# Designing a nanobody against a threonyl-tRNA synthetase editing domain

Our target is a bacterial threonyl-tRNA synthetase editing domain-containing protein.

Target sequence: MRLLIWHVEKFVCKITERGRSPIVEEFDDPVTAVENALLLLVSVEKADEADPAGVVRKAVDEIAAHAAQLKVDTVVVHPFAHLFGELSRPRTAVKVLDAVAEGLRAHGLTAIRTPFGWFNELEIKAKGHPLSRLARIITSDQA

Starting nanobody, numbered sequentially rather than by an antibody scheme: EVQLVESGGGLVQAGGSLRLSCVASGITLDNQQLAWYRQPPGNERDWVATIAGKLILYADSVKGRFTVSRDNAKNTLYLQMNSLEPEDTATYYCWDFLQKIWGQGTLVTVSS

The two are predicted to dock like this:
Amino acid sequence: MRLLIWHVEKFVCKITERGRSPIVEEFDDPVTAVENALLLLVSVEKADEADPAGVVRKAVDEIAAHAAQLKVDTVVVHPFAHLFGELSRPRTAVKVLDAVAEGLRAHGLTAIRTPFGWFNELEIKAKGHPLSRLARIITSDQA
Amino acid sequence: EVQLVESGGGLVQAGGSLRLSCVASGITLDNQQLAWYRQPPGNERDWVATIAGKLILYADSVKGRFTVSRDNAKNTLYLQMNSLEPEDTATYYCWDFLQKIWGQGTLVTVSS
């Protein structure tokens, strides 16, 4: 799993067009908007298919620790395929994204997962402190 | 039990104004991400506006004519609609983003 972890002042996602994935999720609200949150830009990789639960557990632990350090209560799990990795199958990606969101909720966080398989317009105002932008590559021990 | 109840719809002439209300029960609106949607007759629901904390967003078709506000003491979301056009005719819905709950809707009819 490859992810960017950004502490944002503002994140707005407006769904625009159906993407090219064989999986395009239904949604009730085309607009996601948050203030003072962790934005997670997530690529689920082919290697993650070997042990999705292990990758999810490591990701959740690291993200929850960072949220606690910054005293941030809201996280956005955003599918983002443009992190140069070899992508997993879309069905695995959706399951992993859901599992990350559920794991973060189990830590008492408000976790928002944006719909998979769409093009979207993004507005991002990232904060400018030393911990505001992290990047991670997370692998299972079984990969 | 979370409920959202819209009111304030009716018949209005083009160029007129209406104020819609959405009263919440079972939740406190001051911490919620809320939206207005509308469904024109025979069409899909369209996004109108979103309020999330201090952030207020509008669809391009309503910018400058519609204003969203919130009264936390009354647990009520408002939509002030000015310069109404026949194309604004729709059932208007309140939506809670996190609870995934719709109100029952209030009908707005704009005559030419």
């Amino acid at each position: 799993m490859r992810l960017l972890i950004w502490h944002v002042e503002k994140f707005v996602c407006k769904i625009t067009e159906r993407g090219r994935s064989p999986i395009v999720e239904e949604f009730d609200d085309p607009v996601t908007a948050v203030e003072n949150a962790l934005l997670l830009l997530v690529s689920v990789e082919k290697a993650d298919e070997a042990d999705p639960a292990g990758v999810v557990r490591k990701a959740v632990d690291e993200i929850a620790a960072h949220a606690a350090q910054l005293k941030v209560d809201t996280v956005v799990v955003h599918p983002f395929a443009h992190l140069f990795g070899e992508l997993s199958r879309p069905r695995t990606a959706v399951k992993v994204l859901d599992a990350v969101a559920e794991g973060l909720r189990a830590h008492g966080l408000t976790a928002i997962r944006t719909p998979f398989g769409w093009f979207n317009e993004l507005e991002i105002k990232a904060k400018g402190h030393p911990l505001s932008r992290l990047a991670r590559i997370i692998t299972s021990d079984q990969a | 039990e979370v409920q959202l109840v819209e009111s304030g719809g009716g018949l209005v002439q083009a160029g007129g104004s209406l104020r819609l209300s959405c009263v919440a029960s079972g939740i406190t609106l001051d911490n919620q991400q809320l939206a207005w949607y509308r469904q024109p007759p025979g069409n899909e629901r369209d996004w109108v506006a979103t309020i999330a904390g201090k952030l207020i967003l509008y669809a391009d078709s309503v910018k400058g004519r519609f204003t969203v506000s919130r009264d936390n003491a009354k647990n009520t979301l408002y939509l002030q609609m000015n310069s109404l056009e026949p194309e604004d005719t729709a059932t208007y819905y309140c939506w809670d983003f996190l609870q995934k709950i719709w109100g029952q809707g209030t009908l707005v009819t704009v005559s030419s």

The structures and outcomes here are all computed predictions, so experiments might tell a different story.

## CDR2 and the target strand around Glu35

We begin in the binder's CDR2 with Leu55Ala. For this variant, the predicted strength of binding shrinks sharply. Leu55 rests against the target's Lys10 and Glu35, both of which have a stretch of hydrocarbon behind their charged tips. Alanine offers them only a methyl group, and the variant cannot be placed on the target with any confidence. Lost packing is a reasonable guess at the cause. We keep the starting design.

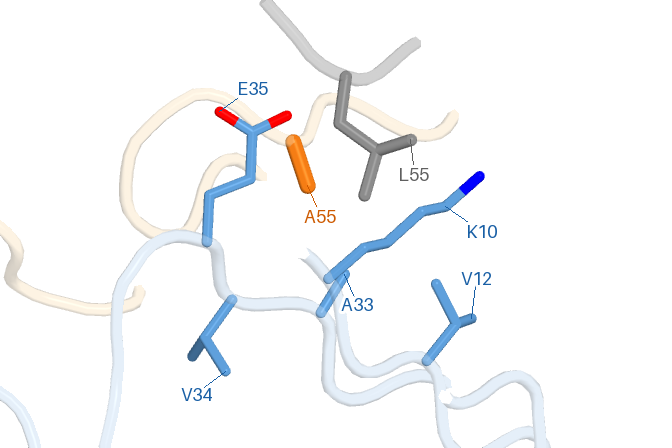
Leu55Ala, with the old side chain in gray, the new one in orange, and the target's Lys10, Val12, Ala33, Val34 and Glu35 in blue. These views use one predicted model apiece and draw its polar contacts as dashes; the text goes by what most predictions agree on, which may be fewer bonds.

Next door, we try Lys54Arg, and the binder is predicted to bind much as before. Lys54 makes a hydrogen bond to the target's Glu35 through its backbone. Arginine keeps that bond and adds a salt bridge to the same glutamate. Why no gain? Perhaps the ion pair only just repays the cost of pulling both charges away from water. Lysine stays.

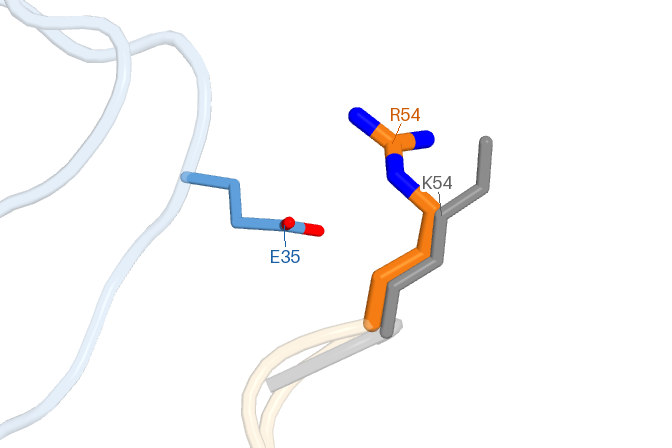
Lys54Arg beside the target's Glu35.

Now take Leu55Tyr. Following this substitution, predicted binding is greatly reduced. Where leucine lies against the target's Lys10 and Glu35, we now have a long, rigid aromatic side chain, and no reliable bound arrangement emerges. With alanine also faring badly, we can infer that this position cares about both size and shape. The starting design is still the best so far.

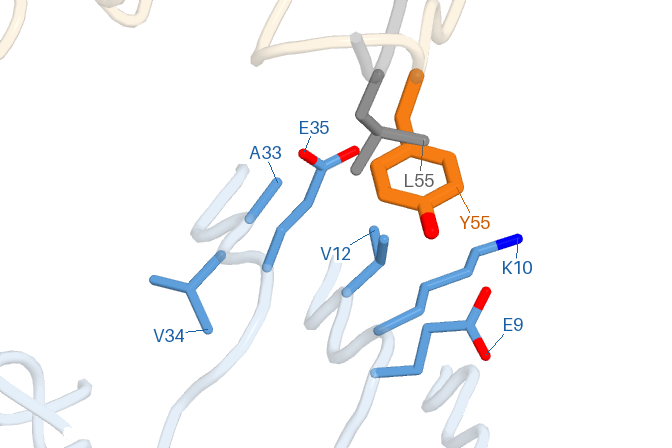
Leu55Tyr among the target's Glu9, Lys10, Val12, Ala33, Val34 and Glu35.

The next step brings two substitutions together. The binder with Ala52Ser + Ile56Leu is predicted to outbind the best design so far. Ala52 touches the target's Ala33, and serine preserves that contact while adding a hydrogen bond to the Ala33 backbone. Binder position 56 has no lasting contact with the target as either isoleucine or leucine. It is tempting to credit the new bond, but this step cannot separate it from an indirect effect of Leu56 on the loop. We carry both forward.

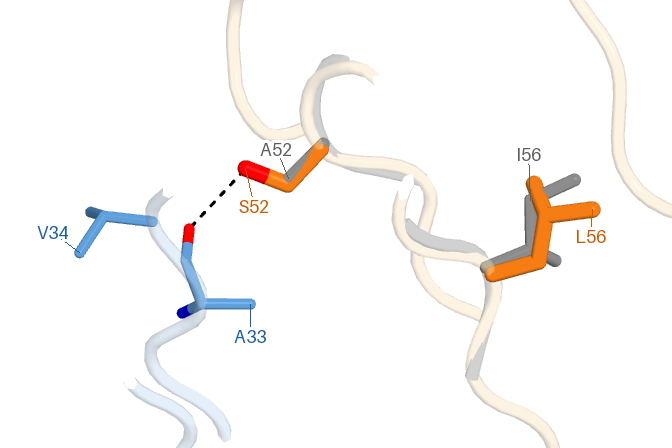
Ala52Ser + Ile56Leu, shown with the target's Ala33 and Val34.

On that new background comes Gly53Lys, and the modelled strength of binding shrinks. Gly53 only grazes the target's Glu35. Lysine leans on it, and the backbones of binder residues 53 and 55 both gain hydrogen bonds to it. But look at the binder's Ser52: it loses both its hydrogen bond and its packing with the target's Ala33. The loop seems to shift, perhaps because it prefers a backbone shape that comes most easily to glycine. We keep Gly53.

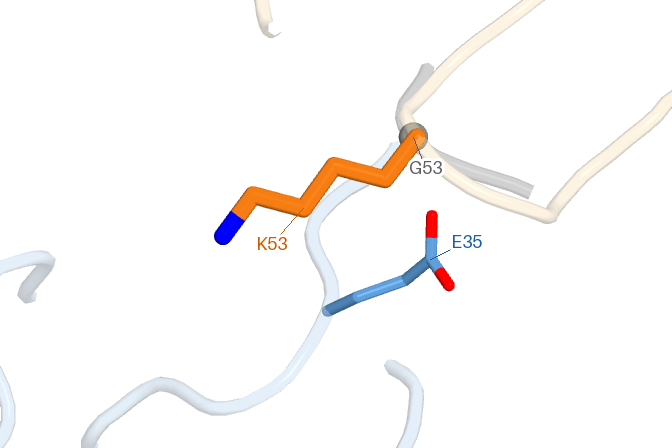
Gly53Lys next to the target's Glu35.

## CDR3 and CDR2 along the target's Asp29 to Glu35

Let's move to CDR3. Carrying Phe97Tyr, the binder is expected to bind about as well as before. Phe97 lies against the target's Asp29, Thr32 and Ile112. Tyrosine keeps those contacts and adds a hydrogen bond to Thr32. The ring that both residues share probably does the useful work, while the hydroxyl may simply exchange a bond to water for a bond to protein. Phenylalanine remains.

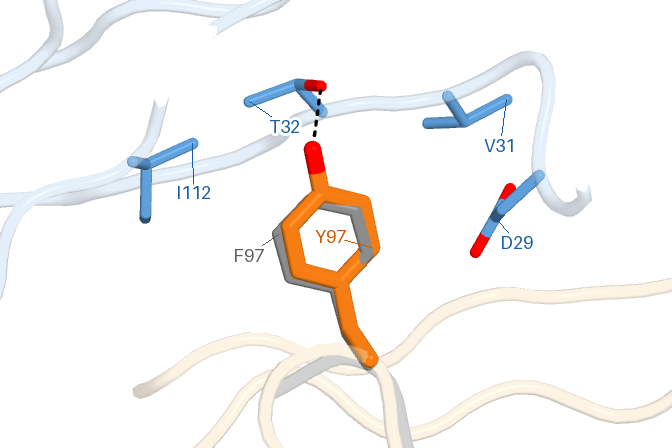
Phe97Tyr with the target's Asp29, Val31, Thr32 and Ile112.

Back in CDR2, the substitution is Leu55Ile, and following it, predicted binding is enhanced. In the best design so far, Leu55 touches the target's Lys10, Ala33 and Glu35. Isoleucine holds on to these and also reaches Val12 and Val34. The two side chains have the same atoms, but isoleucine branches closer to the backbone, and that shape apparently sits more snugly across these target strands. Ile55 joins the design.

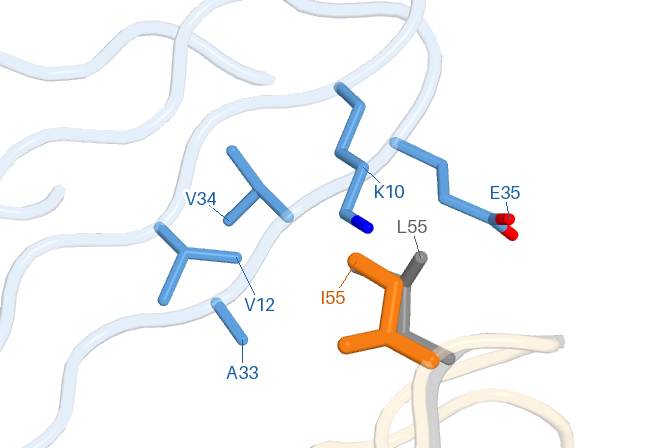
Leu55Ile amid the target's Lys10, Val12, Ala33, Val34 and Glu35.

What about a positive charge in CDR3? The binder with Phe97Lys is predicted to underperform the best design so far. Lysine forms a salt bridge with the target's Asp29 and a hydrogen bond to its backbone, but gives up the ring's packing against Asp29, Thr32 and Ile112. CDR1 adjusts too: the binder's Gln32 now touches the target's Val34, while the binder's Gln33 meets the target's Ile112 and loses a hydrogen bond to the backbone of Val31. The new interactions seem a poor trade for the ring, and we keep Phe97.

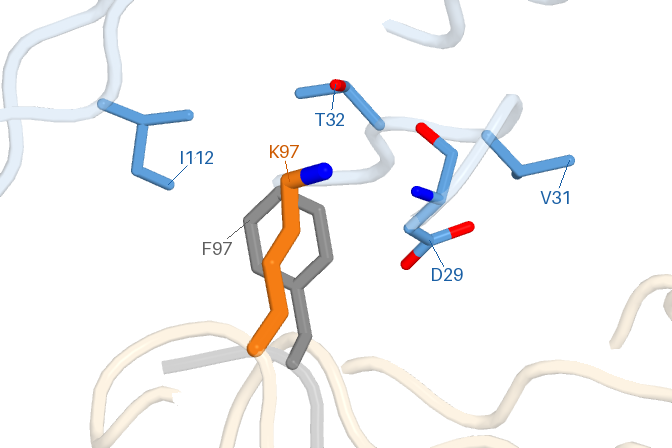
Phe97Lys with the target's Asp29, Val31, Thr32 and Ile112.

Now we introduce two rings at once, Ser52Phe + Leu98Phe. For this variant, the computed strength of binding drops steeply. Phe52 touches the target's Ala33 and Val34, but cannot make serine's hydrogen bond to the Ala33 backbone. Phe98 meets the target's Thr110 and Ile112, just as leucine does. Either ring may be too bulky for its place, and the contacts do not tell us how to divide the blame. Neither is kept.

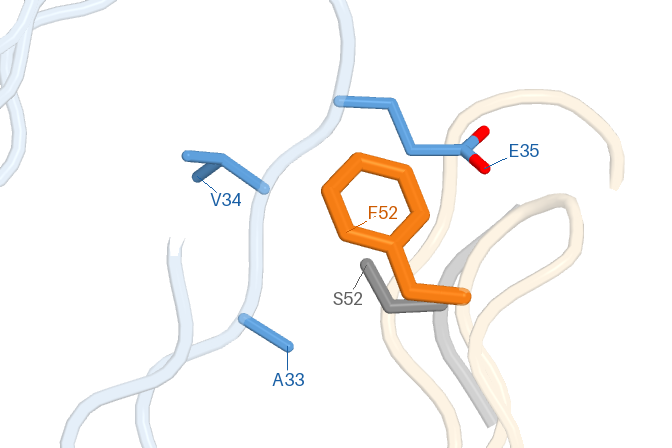
Ser52Phe beside the target's Ala33, Val34 and Glu35.

## CDR1 and the target's backbone

We turn to the binder's own residue 33, with Gln33Phe. Following this substitution, predicted binding is severely reduced. The glutamine makes hydrogen bonds to the backbone of the target's Val31 and Ala33, and rests on Thr32 between them. An amide suits an exposed strand because it can both donate and accept hydrogen bonds. A phenyl ring has no such groups, which may be why this variant has no dependable placement on the target. Gln33 stays.

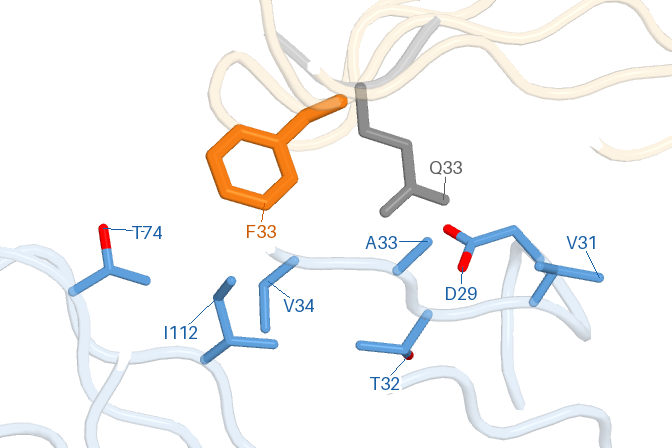
Gln33Phe, shown with the target's Asp29, Val31, Thr32, Ala33, Val34, Thr74 and Ile112.

The next step is Gln33Glu + Phe97Ile, and this binder is predicted to fall far short of the best design so far. Glutamate still touches the target's Thr32 and bonds to the backbone of Ala33. It loses the bond to Val31, however, and brings a negative charge near the target's Asp29. Meanwhile the binder's Ile97 only brushes the surface that phenylalanine covers. Charge repulsion, the missing bond and looser packing could all contribute, and we leave both substitutions behind.

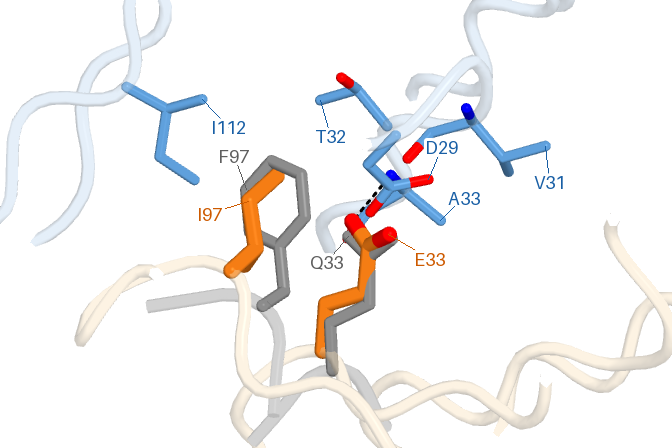
Gln33Glu + Phe97Ile with the target's Asp29, Val31, Thr32, Ala33 and Ile112.

## The CDR2 and CDR3 sides of the interface

Consider Gly53His + Phe97Tyr. Here the predicted strength of binding shrinks a great deal. Histidine presses against the target's Glu35, which glycine hardly reaches, and tyrosine again keeps the ring contacts and bonds to the target's Thr32. Nothing in those contacts explains the loss. Since Phe97Tyr alone makes little difference in an earlier step, suspicion falls on His53, in keeping with a loop that prefers glycine there. The pair is dropped.

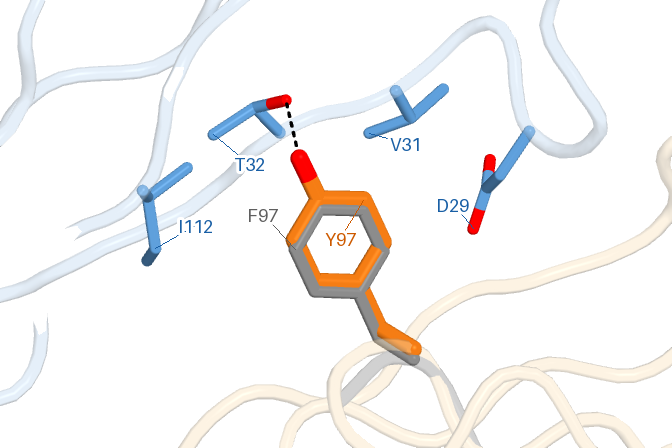
The Phe97Tyr substitution of this pair, with the target's Asp29, Val31, Thr32 and Ile112.

With Ile55Gln + Phe97Gly, the binder is expected to bind far less readily. Ile55 spans the target's Lys10, Val12, Ala33, Val34 and Glu35, whereas glutamine retains only Lys10. Gly97 makes no consistent contact in place of the ring, and the binder's Thr50 also comes away from the target's Val31. Packing is stripped from two areas at once, so we cannot say which matters more. We keep Ile55 and Phe97.

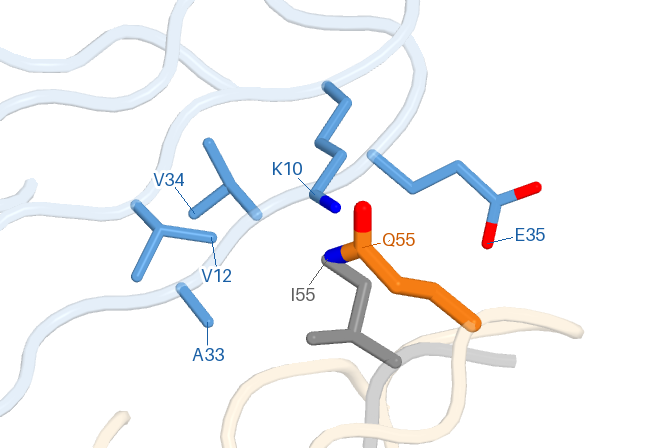
Ile55Gln among the target's Lys10, Val12, Ala33, Val34 and Glu35.

At the base of CDR3 we try Trp95Lys, after which modelled binding is enhanced. Trp95 lies against Asp28 and Asp29 in a target loop and makes a hydrogen bond to Asp29. Lysine lets go of Asp28, but stays against Asp29 and forms a salt bridge with it. The binder's Tyr37 stops packing against that aspartate, though their hydrogen bond survives. A positive charge plausibly suits this acidic loop better than a large ring does, and from position 95 it reaches Asp29 without sacrificing Phe97. We carry Lys95 forward.

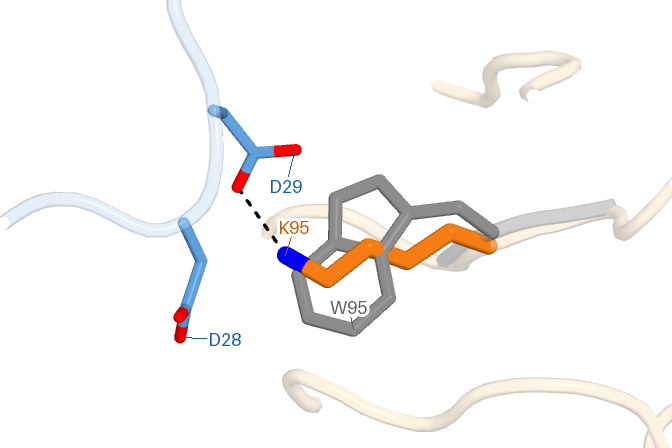
Trp95Lys beside the target's Asp28 and Asp29.

Now we return to CDR2. The binder with Ser52Ala is predicted to roughly match the best design so far. Alanine still touches the target's Ala33, but the hydrogen bond to its backbone is gone. That bond therefore seems dispensable, at least on this background. The earlier gain from Ala52Ser + Ile56Leu may owe something to Leu56, although we never see that substitution alone. Ser52 stays.

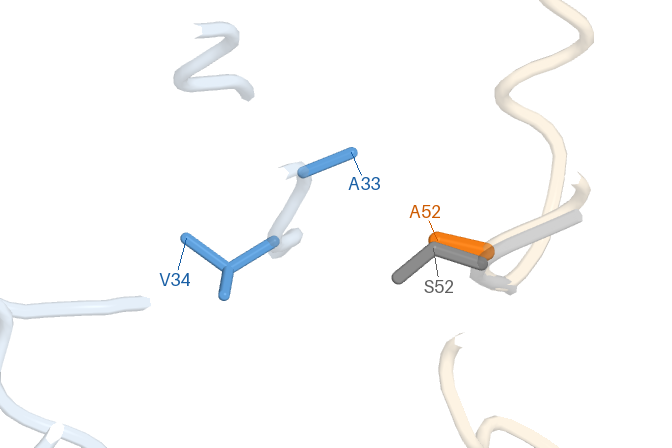
Ser52Ala with the target's Ala33 and Val34.

## The whole interface

The best design overall carries Ala52Ser + Leu55Ile + Ile56Leu + Trp95Lys. It is predicted to bind far better than the starting nanobody, and its interface is modelled with confidence.

Final sequence: EVQLVESGGGLVQAGGSLRLSCVASGITLDNQQLAWYRQPPGNERDWVATISGKILLYADSVKGRFTVSRDNAKNTLYLQMNSLEPEDTATYYCKDFLQKIWGQGTLVTVSS

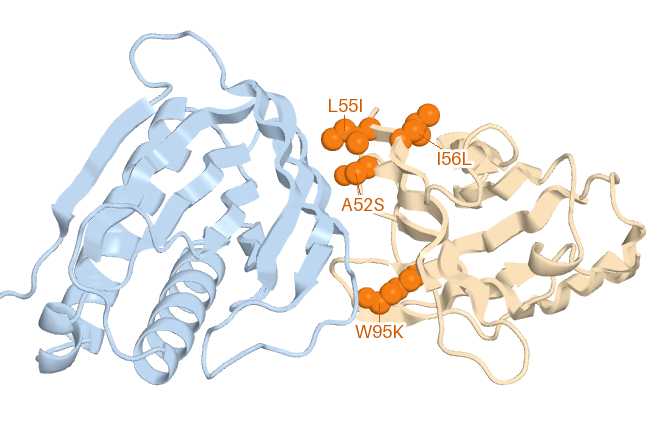
The whole final complex, with the target in pale blue, the binder in pale orange, and the side chains that differ from the start as orange spheres.

So what does this target want from a binder? The predictions favor a branched, medium-sized hydrophobic residue at binder position 55, with isoleucine the best of those tried. They favor an aromatic ring at 97 against the target's Asp29, Thr32 and Ile112, a lysine at 95 to pair with Asp29, and a glutamine at 33 to bond with the target's backbone. Position 52 does well with serine or alanine, and 53 with glycine. Around these, the binder's Tyr37, Trp47, Thr50, Leu57 and Leu98, along with the backbone of Lys54, supply contacts whose individual worth is untested.

The predictions argue against alanine or tyrosine at 55, a long side chain at 53, phenylalanine at 33 and lysine at 97. Paired substitutions also cast doubt on a negative charge near the target's Asp29 and on extra bulk at binder positions 52 and 98. Above all, the predictions favor preserving close packing, since an added hydrogen bond or salt bridge often brings no gain by itself.